Mutating a nanobody against a PqqD family protein

The target is a PqqD family protein from an unclassified Anderseniella, possibly a single domain of it: MSQQNIKSDSILIRTSQLPAAELGPDDTVLLDAERGVYYGLEGPARQIWEKLGEETTLDDICNSLIKEYDVERAQCESDTRAFLGELIENGLVKVR

The starting nanobody, numbered sequentially along its chain: QVQLAESGGGLVQAGGSLRLSCAASGRTFLIKFMGWFRQAPGKERDFVAGIFLSGGSTYYADSVKGRFTITRDNYKNTLYLQMDSLKPEDTAVYYCKGLARTGSMILLEEVWGQGTLVTVSS

Predicted complex (target, then binder):
């Protein structure tokens, strides 16, 4: 029910407790062995995940994605915010 | 939903070959990964080989590298495992596993077949 209110300049980073991962050249599949669940990240989601290896912001993520994908800025921000929200809900990303 | 059905198991002599099939049905476009796992008596289910469907990258457990080959027929939605140079240690029930996209942007659901028995005699 509670939602993360992610501002364009909120500081985002992957959590230090990353699940065990299976990584391929084209896709990222993460195994959370403790919870027994899998996460699948492909295309733009994989790029966002990679940028989250260091502190970053929604604004920085969208700037990077717009350069590579033909997408309107407002749509990019909306989709990315929703994706980050799911990552935060699953404990994969934190807001500082 | 997605369903998986294995076939091709049986009894084979050490050094022999066997080909397993896993037919996928239902909403197969949701499948992102397919793979083979095996369970020997008294042991946990172990990874054997897998394939990512978007890029076709394949992965193998060390114990089967060079002996087993995983392939997929996209039109038939069928995963294959060619098993060569079989050893008694390969004796197990072999399960087909799929990971399928759900309504979530990140979660994948597991789907398992019923398994097919492979027995390798010495």
């Amino acid at each position: 029910m509670s939602q993360q209110n992610i501002k364009s300049d909120s500081i985002l980073i992957r959590t230090s407790q990353l699940p065990a991962a299976e990584l391929g050249p084209d896709d990222t599949v993460l195994l959370d062995a403790e919870r027994g669940v899998y996460y699948g990240l492909e295309g733009p989601a994989r790029q966002i995940w990679e940028k989250l290896g260091e502190e970053t912001t929604l604004d920085d993520i969208c700037n990077s994605l717009i350069k590579e994908y033909d997408v309107e800025r407002a749509q990019c921000e909306s989709d990315t915010r929703a994706f980050l929200g799911e990552l935060i809900e699953n404990g994969l990303v934190k807001v500082r | 939903q997605v369903q998986l059905a294995e076939s091709g198991g049986g009894l084979v002599q050490a050094g022999g070959s066997l080909r397993l099939s896993c037919a996928a049905s239902g909403r197969t476009f949701l499948i992102k990964f397919m793979g083979w796992f095996r369970q020997a008596p008294g042991k946990e289910r172990d990874f054997v080989a897998g394939i990512f469907l978007s890029g076709g990258s394949t992965y193998y457990a060390d114990s089967v590298k060079g002996r087993f080959t995983i392939t997929r027929d996209n039109y038939k939605n069928t995963l294959y495992l060619q098993m060569d140079s079989l050893k008694p240690e390969d004796t197990a029930v072999y399960y087909c596993k799929g990971l399928a996209r759900t309504g979530s942007m990140i979660l994948l659901e597991e789907v398992w077949g019923q398994g097919t028995l492979v027995t390798v005699s010495s």

None of these binders has been made or tested, and every structure and binding effect is a prediction.

The first round makes Leu108→Tyr in CDR3, and the variant, modelled with the target, appears to be a weaker binder. The leucine makes a backbone hydrogen bond with target Tyr38 and lies against the strand from Tyr38 to Gly40. With tyrosine there is no reliable placement of the nanobody, perhaps because the ring is too bulky to sit so close to that strand.

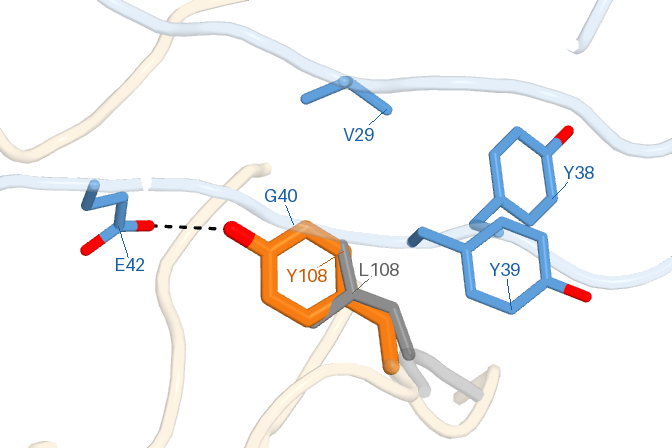
Leu108→Tyr beside target Val29, Tyr38, Tyr39 and Gly40, with the old side chain gray, the new one orange and the target's residues blue. Here and below, any dashes link polar atoms that lie close in one sampled model; the text counts only contacts that most of the models share.

Next come Phe52→Gly in CDR2 with Leu99→Arg and Arg101→Tyr in CDR3, which in silico should lower affinity sharply. The original residues supply nonpolar contacts with target Val29 and Tyr38, a hydrogen bond to the Gly40 backbone and a salt bridge to Glu42. The variant has no trustworthy binding mode, and the blame cannot be divided.

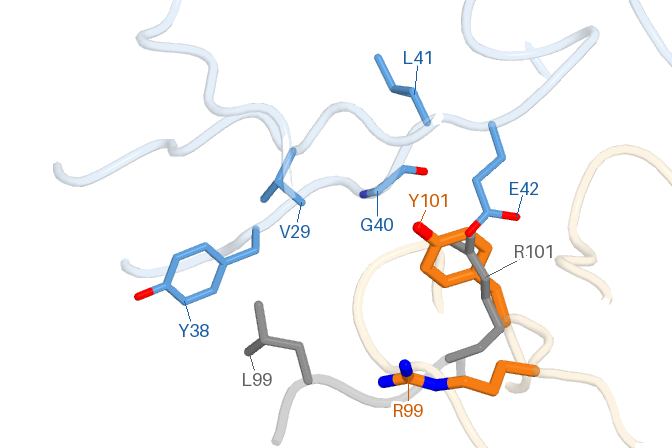
Arg101→Tyr and Leu99→Arg near target Val29, Tyr38, Gly40 and Glu42.

Tyr59→Arg, in CDR2, is predicted to make the nanobody a more potent binder. The tyrosine hydrogen-bonds to the backbone of target Leu23, whereas the arginine only grazes Glu22 and Leu23, so the contacts do not explain the gain. A positive charge may simply suit this acidic target loop. This variant becomes the working design.

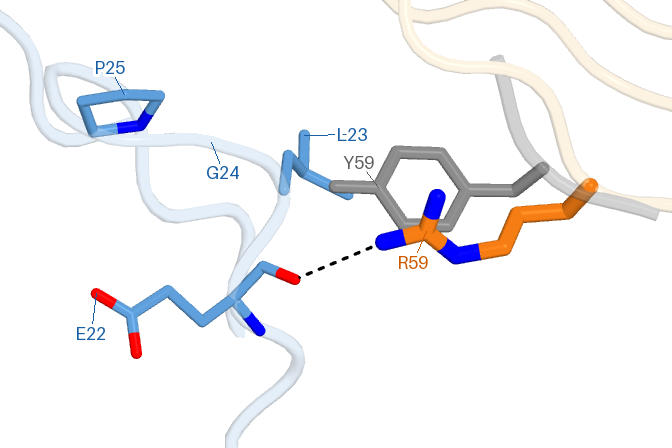
Tyr59→Arg alongside the target loop from Glu22 to Pro25.

The nanobody is then modified through Arg59→Leu, Leu99→Phe and Ile106→Ala, and its computed affinity falls steeply. Ile106 in CDR3 fills a largely hydrophobic pocket between target Tyr39 and Leu41 and the helix bearing Phe83, Glu86, Leu87 and Asn90. Alanine would leave much of that empty, although the lost charge at 59 or the larger ring against target Tyr38 could also matter. No convincing complex emerges.

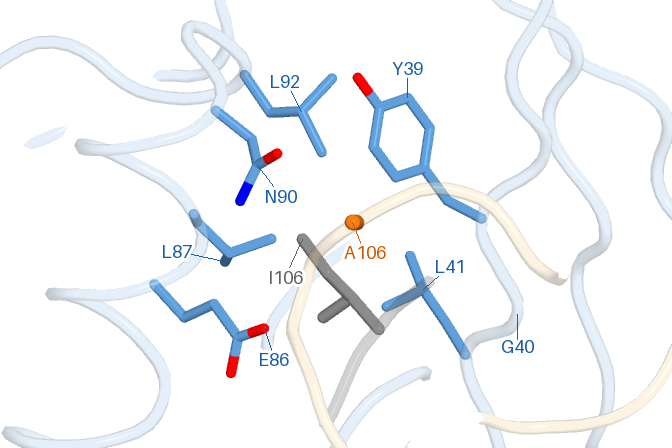
Ile106→Ala, laid onto the earlier design's pose, among target Tyr39, Leu41, Glu86, Leu87 and Asn90.

As a result of Lys97→Arg, at the base of CDR3, a great deal of predicted affinity is lost. The lysine hydrogen-bonds to target Tyr38. Arginine keeps the charge and could in principle do the same, yet in this background the model cannot settle on a pose, and the contacts offer no reason.

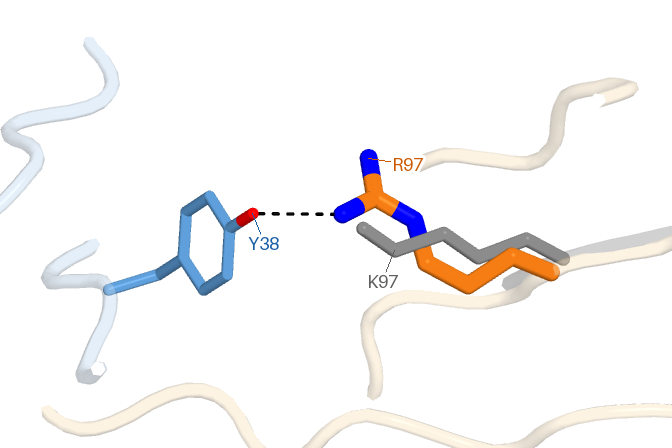
Lys97→Arg next to target Tyr38.

The Ile106→Leu variant looks like a stronger binder in the modelled complex. Leucine keeps the backbone hydrogen bond with target Gly40 and the contacts with Tyr39 and the helix, while trading Leu41 for Leu92. The two side chains are the same size, so branching farther from the backbone presumably fits the pocket better. Leu106 joins Arg59 in the working design.

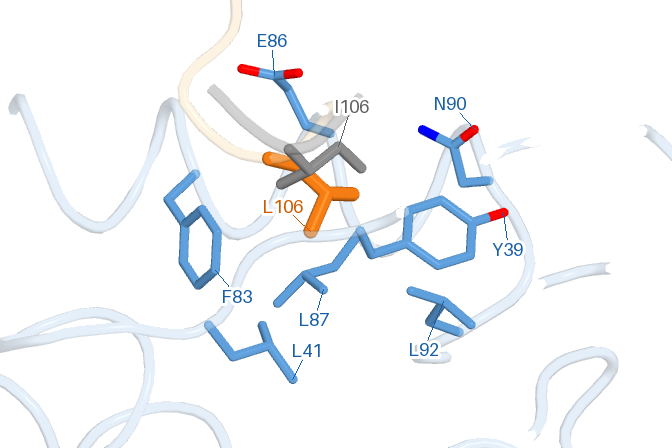
Ile106→Leu among target Tyr39, Leu41, Phe83, Leu87 and Leu92.

In silico, Lys32→Phe in CDR1, together with Leu106→Ile and Leu107→Ile, should lower affinity. Phe32 gives up the lysine's salt bridge to target Glu42 and rests against Val29, Gly40 and Glu42. Ile107 adds target Val37 to its contact with Tyr39, but Ile106 loses Leu92, and binder Arg101 loses its hydrogen bond to Gly40. Undoing the previous gain may account for some of the decline, though the effects are entangled.

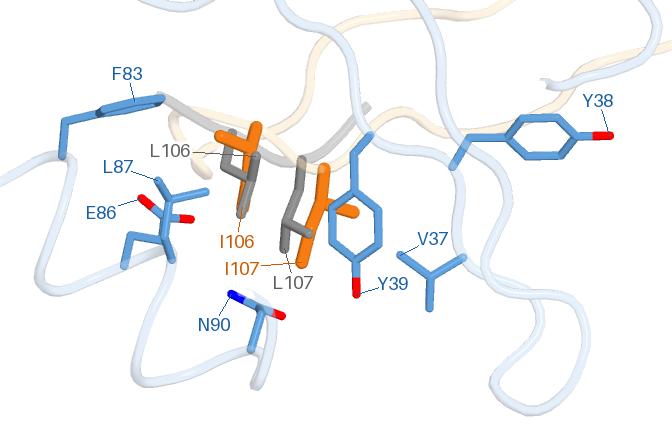
Leu106→Ile and Leu107→Ile against target Val37, Tyr39, Phe83 and Leu87.

Leu108→Phe is expected to leave the nanobody far less potent at binding than the working design. Here the leucine touches target Val29 as well as the Tyr38–Gly40 strand, and its replacement yields no dependable pose. Since phenylalanine and tyrosine both do poorly, the ring is a likelier problem than tyrosine's hydroxyl.

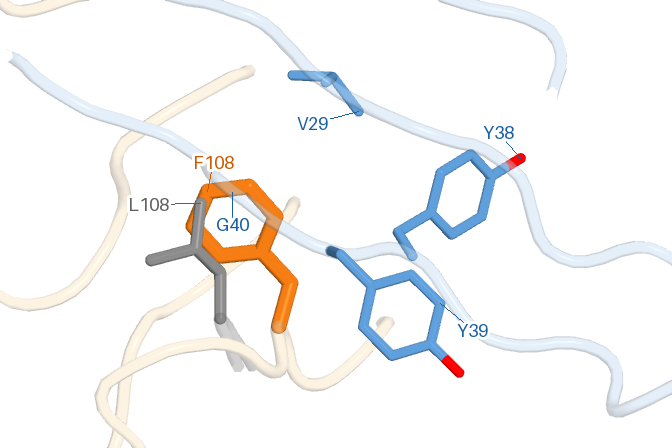
Leu108→Phe beside target Val29, Tyr38, Tyr39 and Gly40.

The following round combines Lys32→Phe, Gly55→Ser in CDR2 and Lys97→Arg, and predicted affinity rises. Arg97 keeps the hydrogen bond to target Tyr38 and adds a salt bridge to Glu22. Phe32 exchanges its predecessor's salt bridge for a seat against target Thr28, Gly40 and Glu42, while Ser55 makes no persistent contact where glycine brushed Asp26.

The surroundings adjust too. Binder Phe33 and framework Phe47 now meet target Leu23, and Phe52 meets Thr28, although Arg101 loses its bond to Gly40 and Leu108 loses Val29. Arg97 was harmful alone in an earlier background, so its value seems to depend on its company. No single mutation can take the credit yet, and all three enter the working design.

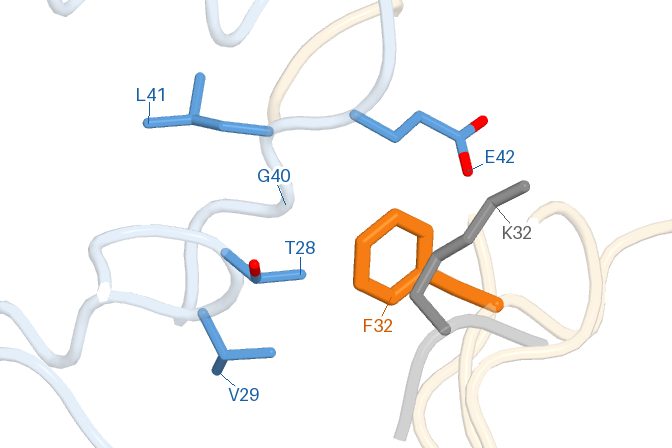
Lys32→Phe near target Thr28, Val29, Gly40 and Glu42.

With Leu106→Ser, much of the computed affinity is lost. Serine retains the backbone bond to target Gly40 and the contact with Tyr39, and it hydrogen-bonds to Glu86, but it no longer reaches Phe83, Leu87 or Asn90. Farther off, binder Phe52 and Ser55 pick up target Asp27, Phe32 and Phe47 lose Thr28 and Leu23, and a salt bridge that Arg59 had by now formed with Asp26 breaks. A hydrogen bond is apparently poor payment for a vacated hydrophobic pocket.

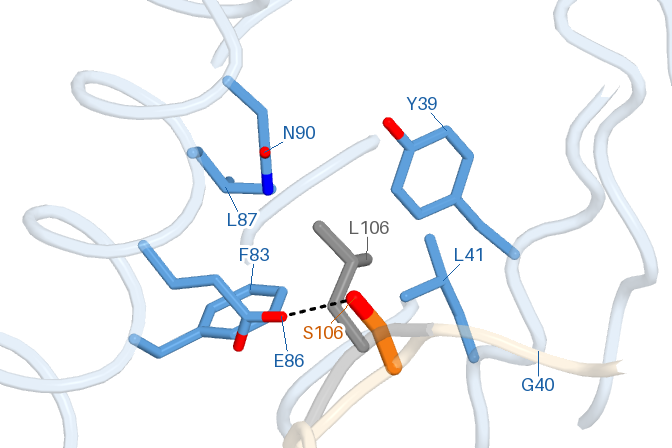
Leu106→Ser among target Tyr39, Gly40, Phe83, Glu86 and Leu87.

The variant carrying Met105→Asp, Leu107→Phe and Glu110→Met, all in CDR3, is modelled as a much weaker binder. Met105 had lain along target Ala82, Phe83 and Glu86, Leu107 against Val37 and Tyr39, and Glu110 had hydrogen-bonded to Tyr38. The new complex is too uncertain to read. An aspartate facing target Glu86 is a natural suspect, but it is not tested alone.

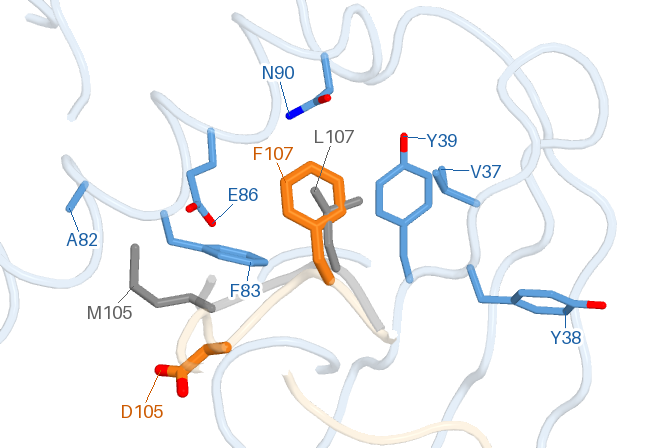
Leu107→Phe and Met105→Asp near target Val37, Tyr39, Ala82, Phe83 and Glu86.

In silico, the reversion Arg97→Lys should reduce affinity greatly. Lysine still hydrogen-bonds to target Tyr38, but the salt bridge to Glu22 disappears. This isolates position 97 and suggests that, in the present background, arginine's longer reach and broad charged group let it serve both partners.

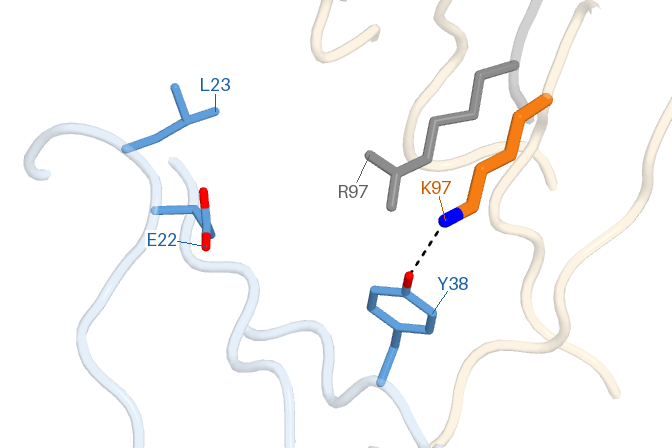
Arg97→Lys with target Glu22, Leu23 and Tyr38.

Ser104→Thr, in CDR3, is predicted to make binding far less potent. The hydrogen bond to target Glu86 survives, and the backbone of binder Leu106 even gains one to the same residue. Across the interface, however, binder Phe32 loses target Thr28, Phe33 and Phe47 lose Leu23, and Phe52 and Ser55 engage Asp27. The added methyl group may tilt the nanobody enough to loosen those distant aromatic contacts.

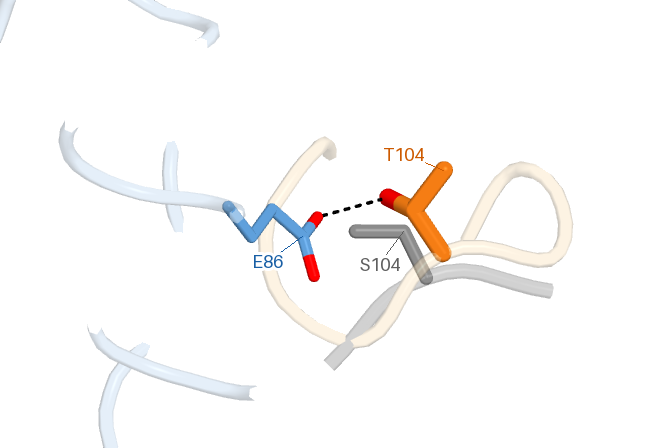
Ser104→Thr beside target Glu86.

CDR1 is next altered through Phe33→Trp, and modelled affinity drops a long way. Both rings lie against target Leu23, and no other contact changes. The larger indole might be awkward to accommodate, but the contacts themselves give no explanation.

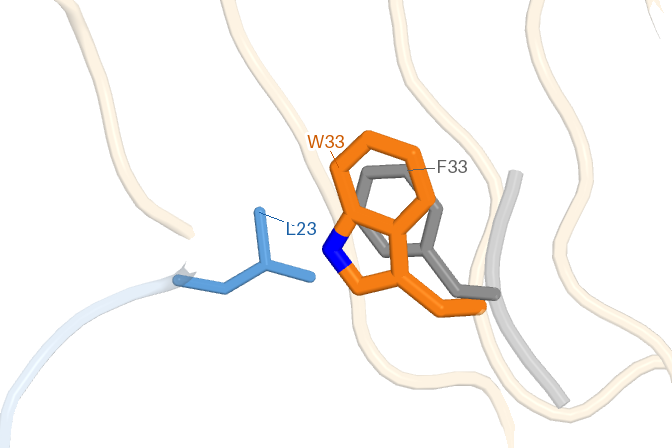
Phe33→Trp against target Leu23.

Leu108→Ile brings a large loss of predicted affinity. The leucine's backbone pairing with target Tyr38 and its fit along the strand give way to an unresolved pose. Isoleucine is no bigger, so bulk alone cannot explain all the results here. More probably the site needs leucine's particular shape, which neither a ring nor a β-branched side chain reproduces.

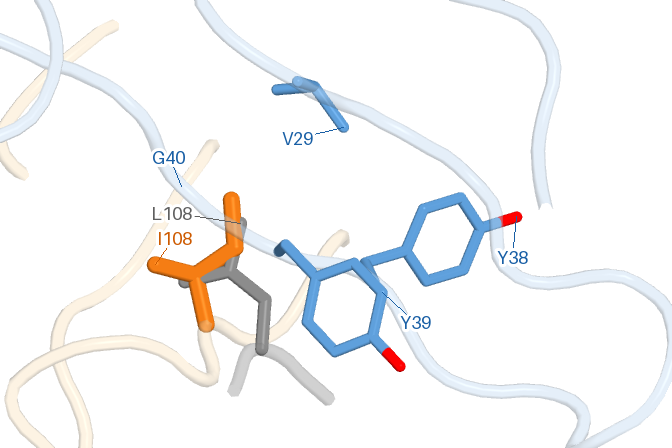
Leu108→Ile beside target Val29, Tyr38, Tyr39 and Gly40.

The Ser54→Met variant, changed in CDR2, seems about as good a binder as the working design when modelled with the target. Serine only skims target Glu42, and methionine rests against it more fully. Nonpolar contact with a charged residue probably earns little, and the serine stays.

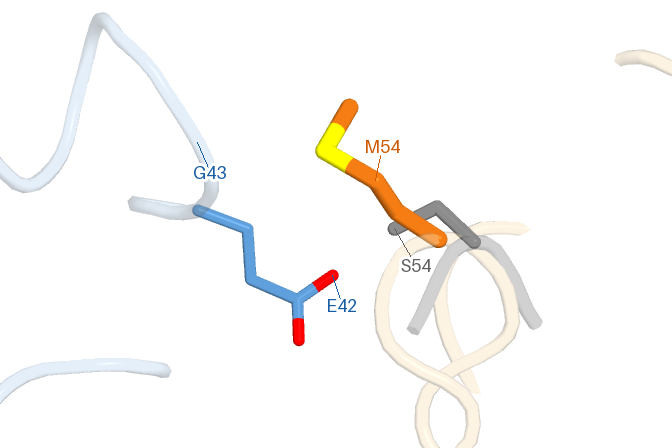
Ser54→Met near target Glu42 and Gly43.

Ser54→Ala, in silico, should leave affinity essentially unaltered. Alanine makes the same glancing contact with target Glu42, and binder Leu107 slips off Val37 without evident cost. Position 54 appears to demand neither a hydroxyl nor a particular size, and the working design is kept.

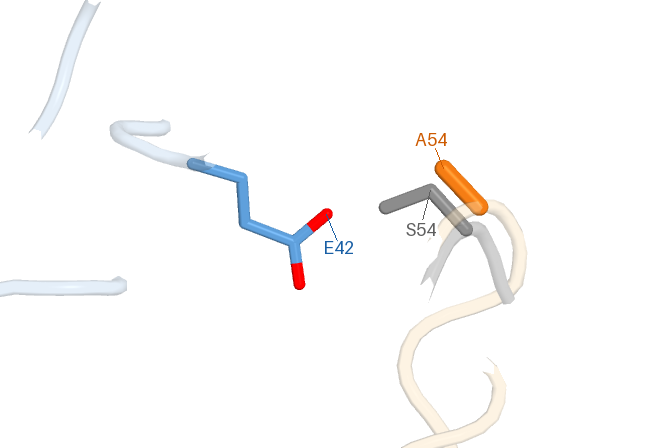
Ser54→Ala near target Glu42.

Together, Arg97→Lys, Ser104→Arg and Leu107→Glu are expected to make the nanobody a far less potent binder. The salt bridge to target Glu22 goes again, Arg104 finds no lasting partner where serine bonded to Glu86, and Glu107 keeps Val37 but loses Tyr39. Binder Met105 loses Ala82 and its backbone bond to Glu86, while Leu106 trades Glu86 for Leu41. The grip on the helix looks looser, but Arg97→Lys is very costly by itself, so the others' share is unclear.

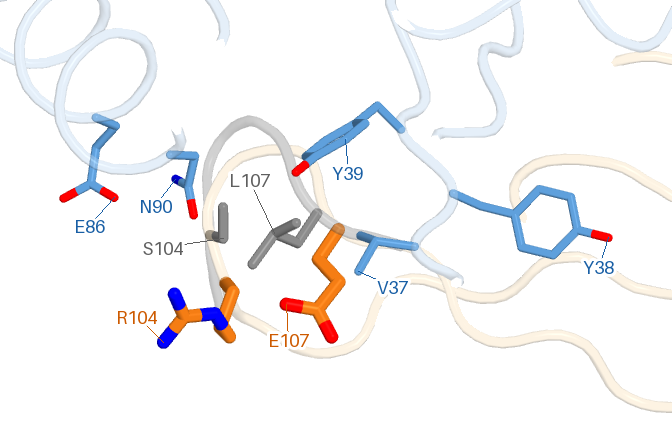
Leu107→Glu and Ser104→Arg near target Val37, Tyr39, Glu86 and Asn90.

CDR3 is then modified through Leu106→Ile, Leu107→Met and Glu110→Arg, and computed affinity falls heavily. Ile106 occupies the pocket and adds target Leu41, and Met107 preserves the contacts with Val37 and Tyr39. Arg110 still touches target Tyr38 but lacks the glutamate's hydrogen bond. Binder Phe32 and Phe52 also lose Thr28, and Phe47 loses Leu23. Those losses could explain the outcome, though they cannot be traced to one mutation.

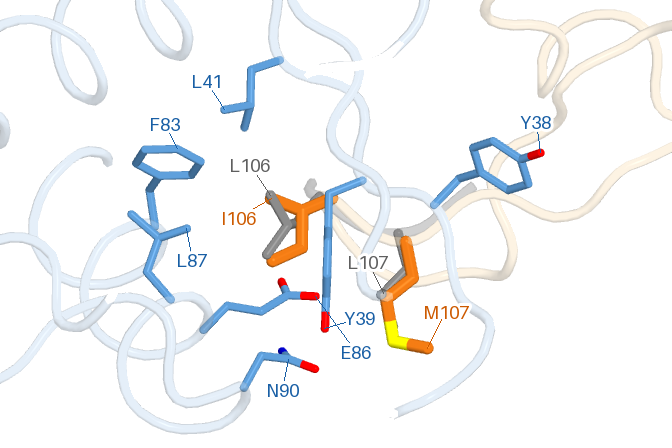
Leu106→Ile and Leu107→Met among target Tyr38, Tyr39, Leu41, Phe83 and Leu87.

The best design overall carries Lys32→Phe, Gly55→Ser, Tyr59→Arg, Lys97→Arg and Ile106→Leu. Its interface is modelled with confidence, and it is predicted to bind far better than the starting nanobody.

Its sequence is: QVQLAESGGGLVQAGGSLRLSCAASGRTFLIFFMGWFRQAPGKERDFVAGIFLSSGSTRYADSVKGRFTITRDNYKNTLYLQMDSLKPEDTAVYYCRGLARTGSMLLLEEVWGQGTLVTVSS

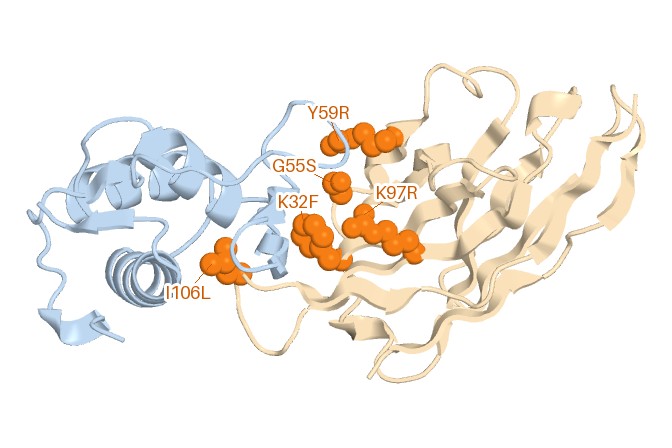
The whole final complex, with the target pale blue, the binder pale orange and the side chains that differ from the start as orange spheres.

For this target, the predictions favor a CDR3 that pairs its backbone with Tyr38 and Gly40 and fills the space between that strand and the helix with aliphatic side chains. Binder position 106 does best as leucine, reaching target Tyr39, Phe83 and Leu87, and 108 prefers leucine to every replacement tried. Binder Leu99, Met105 and Leu107 extend this nonpolar surface, though none is tested alone. A small serine at 104 suits target Glu86, and Glu110 supplies a hydrogen bond to Tyr38.

On the target's acidic loops, the predictions favor arginines: binder Arg59 to Asp26, Arg101 to Glu42 and, in the final background, Arg97 to Glu22. Binder phenylalanines at 32, 33, 47 and 52 cover the patch around target Leu23, Thr28 and Val29, and losing some of these contacts repeatedly accompanies weaker predicted binding. Position 54 tolerates change. The things to avoid are a small polar residue at 106, rings or β-branching at 108, threonine at 104, tryptophan at 33 and a return to lysine at 97 once the Glu22 salt bridge is in place. Even a conservative substitution should be judged in the design that will carry it.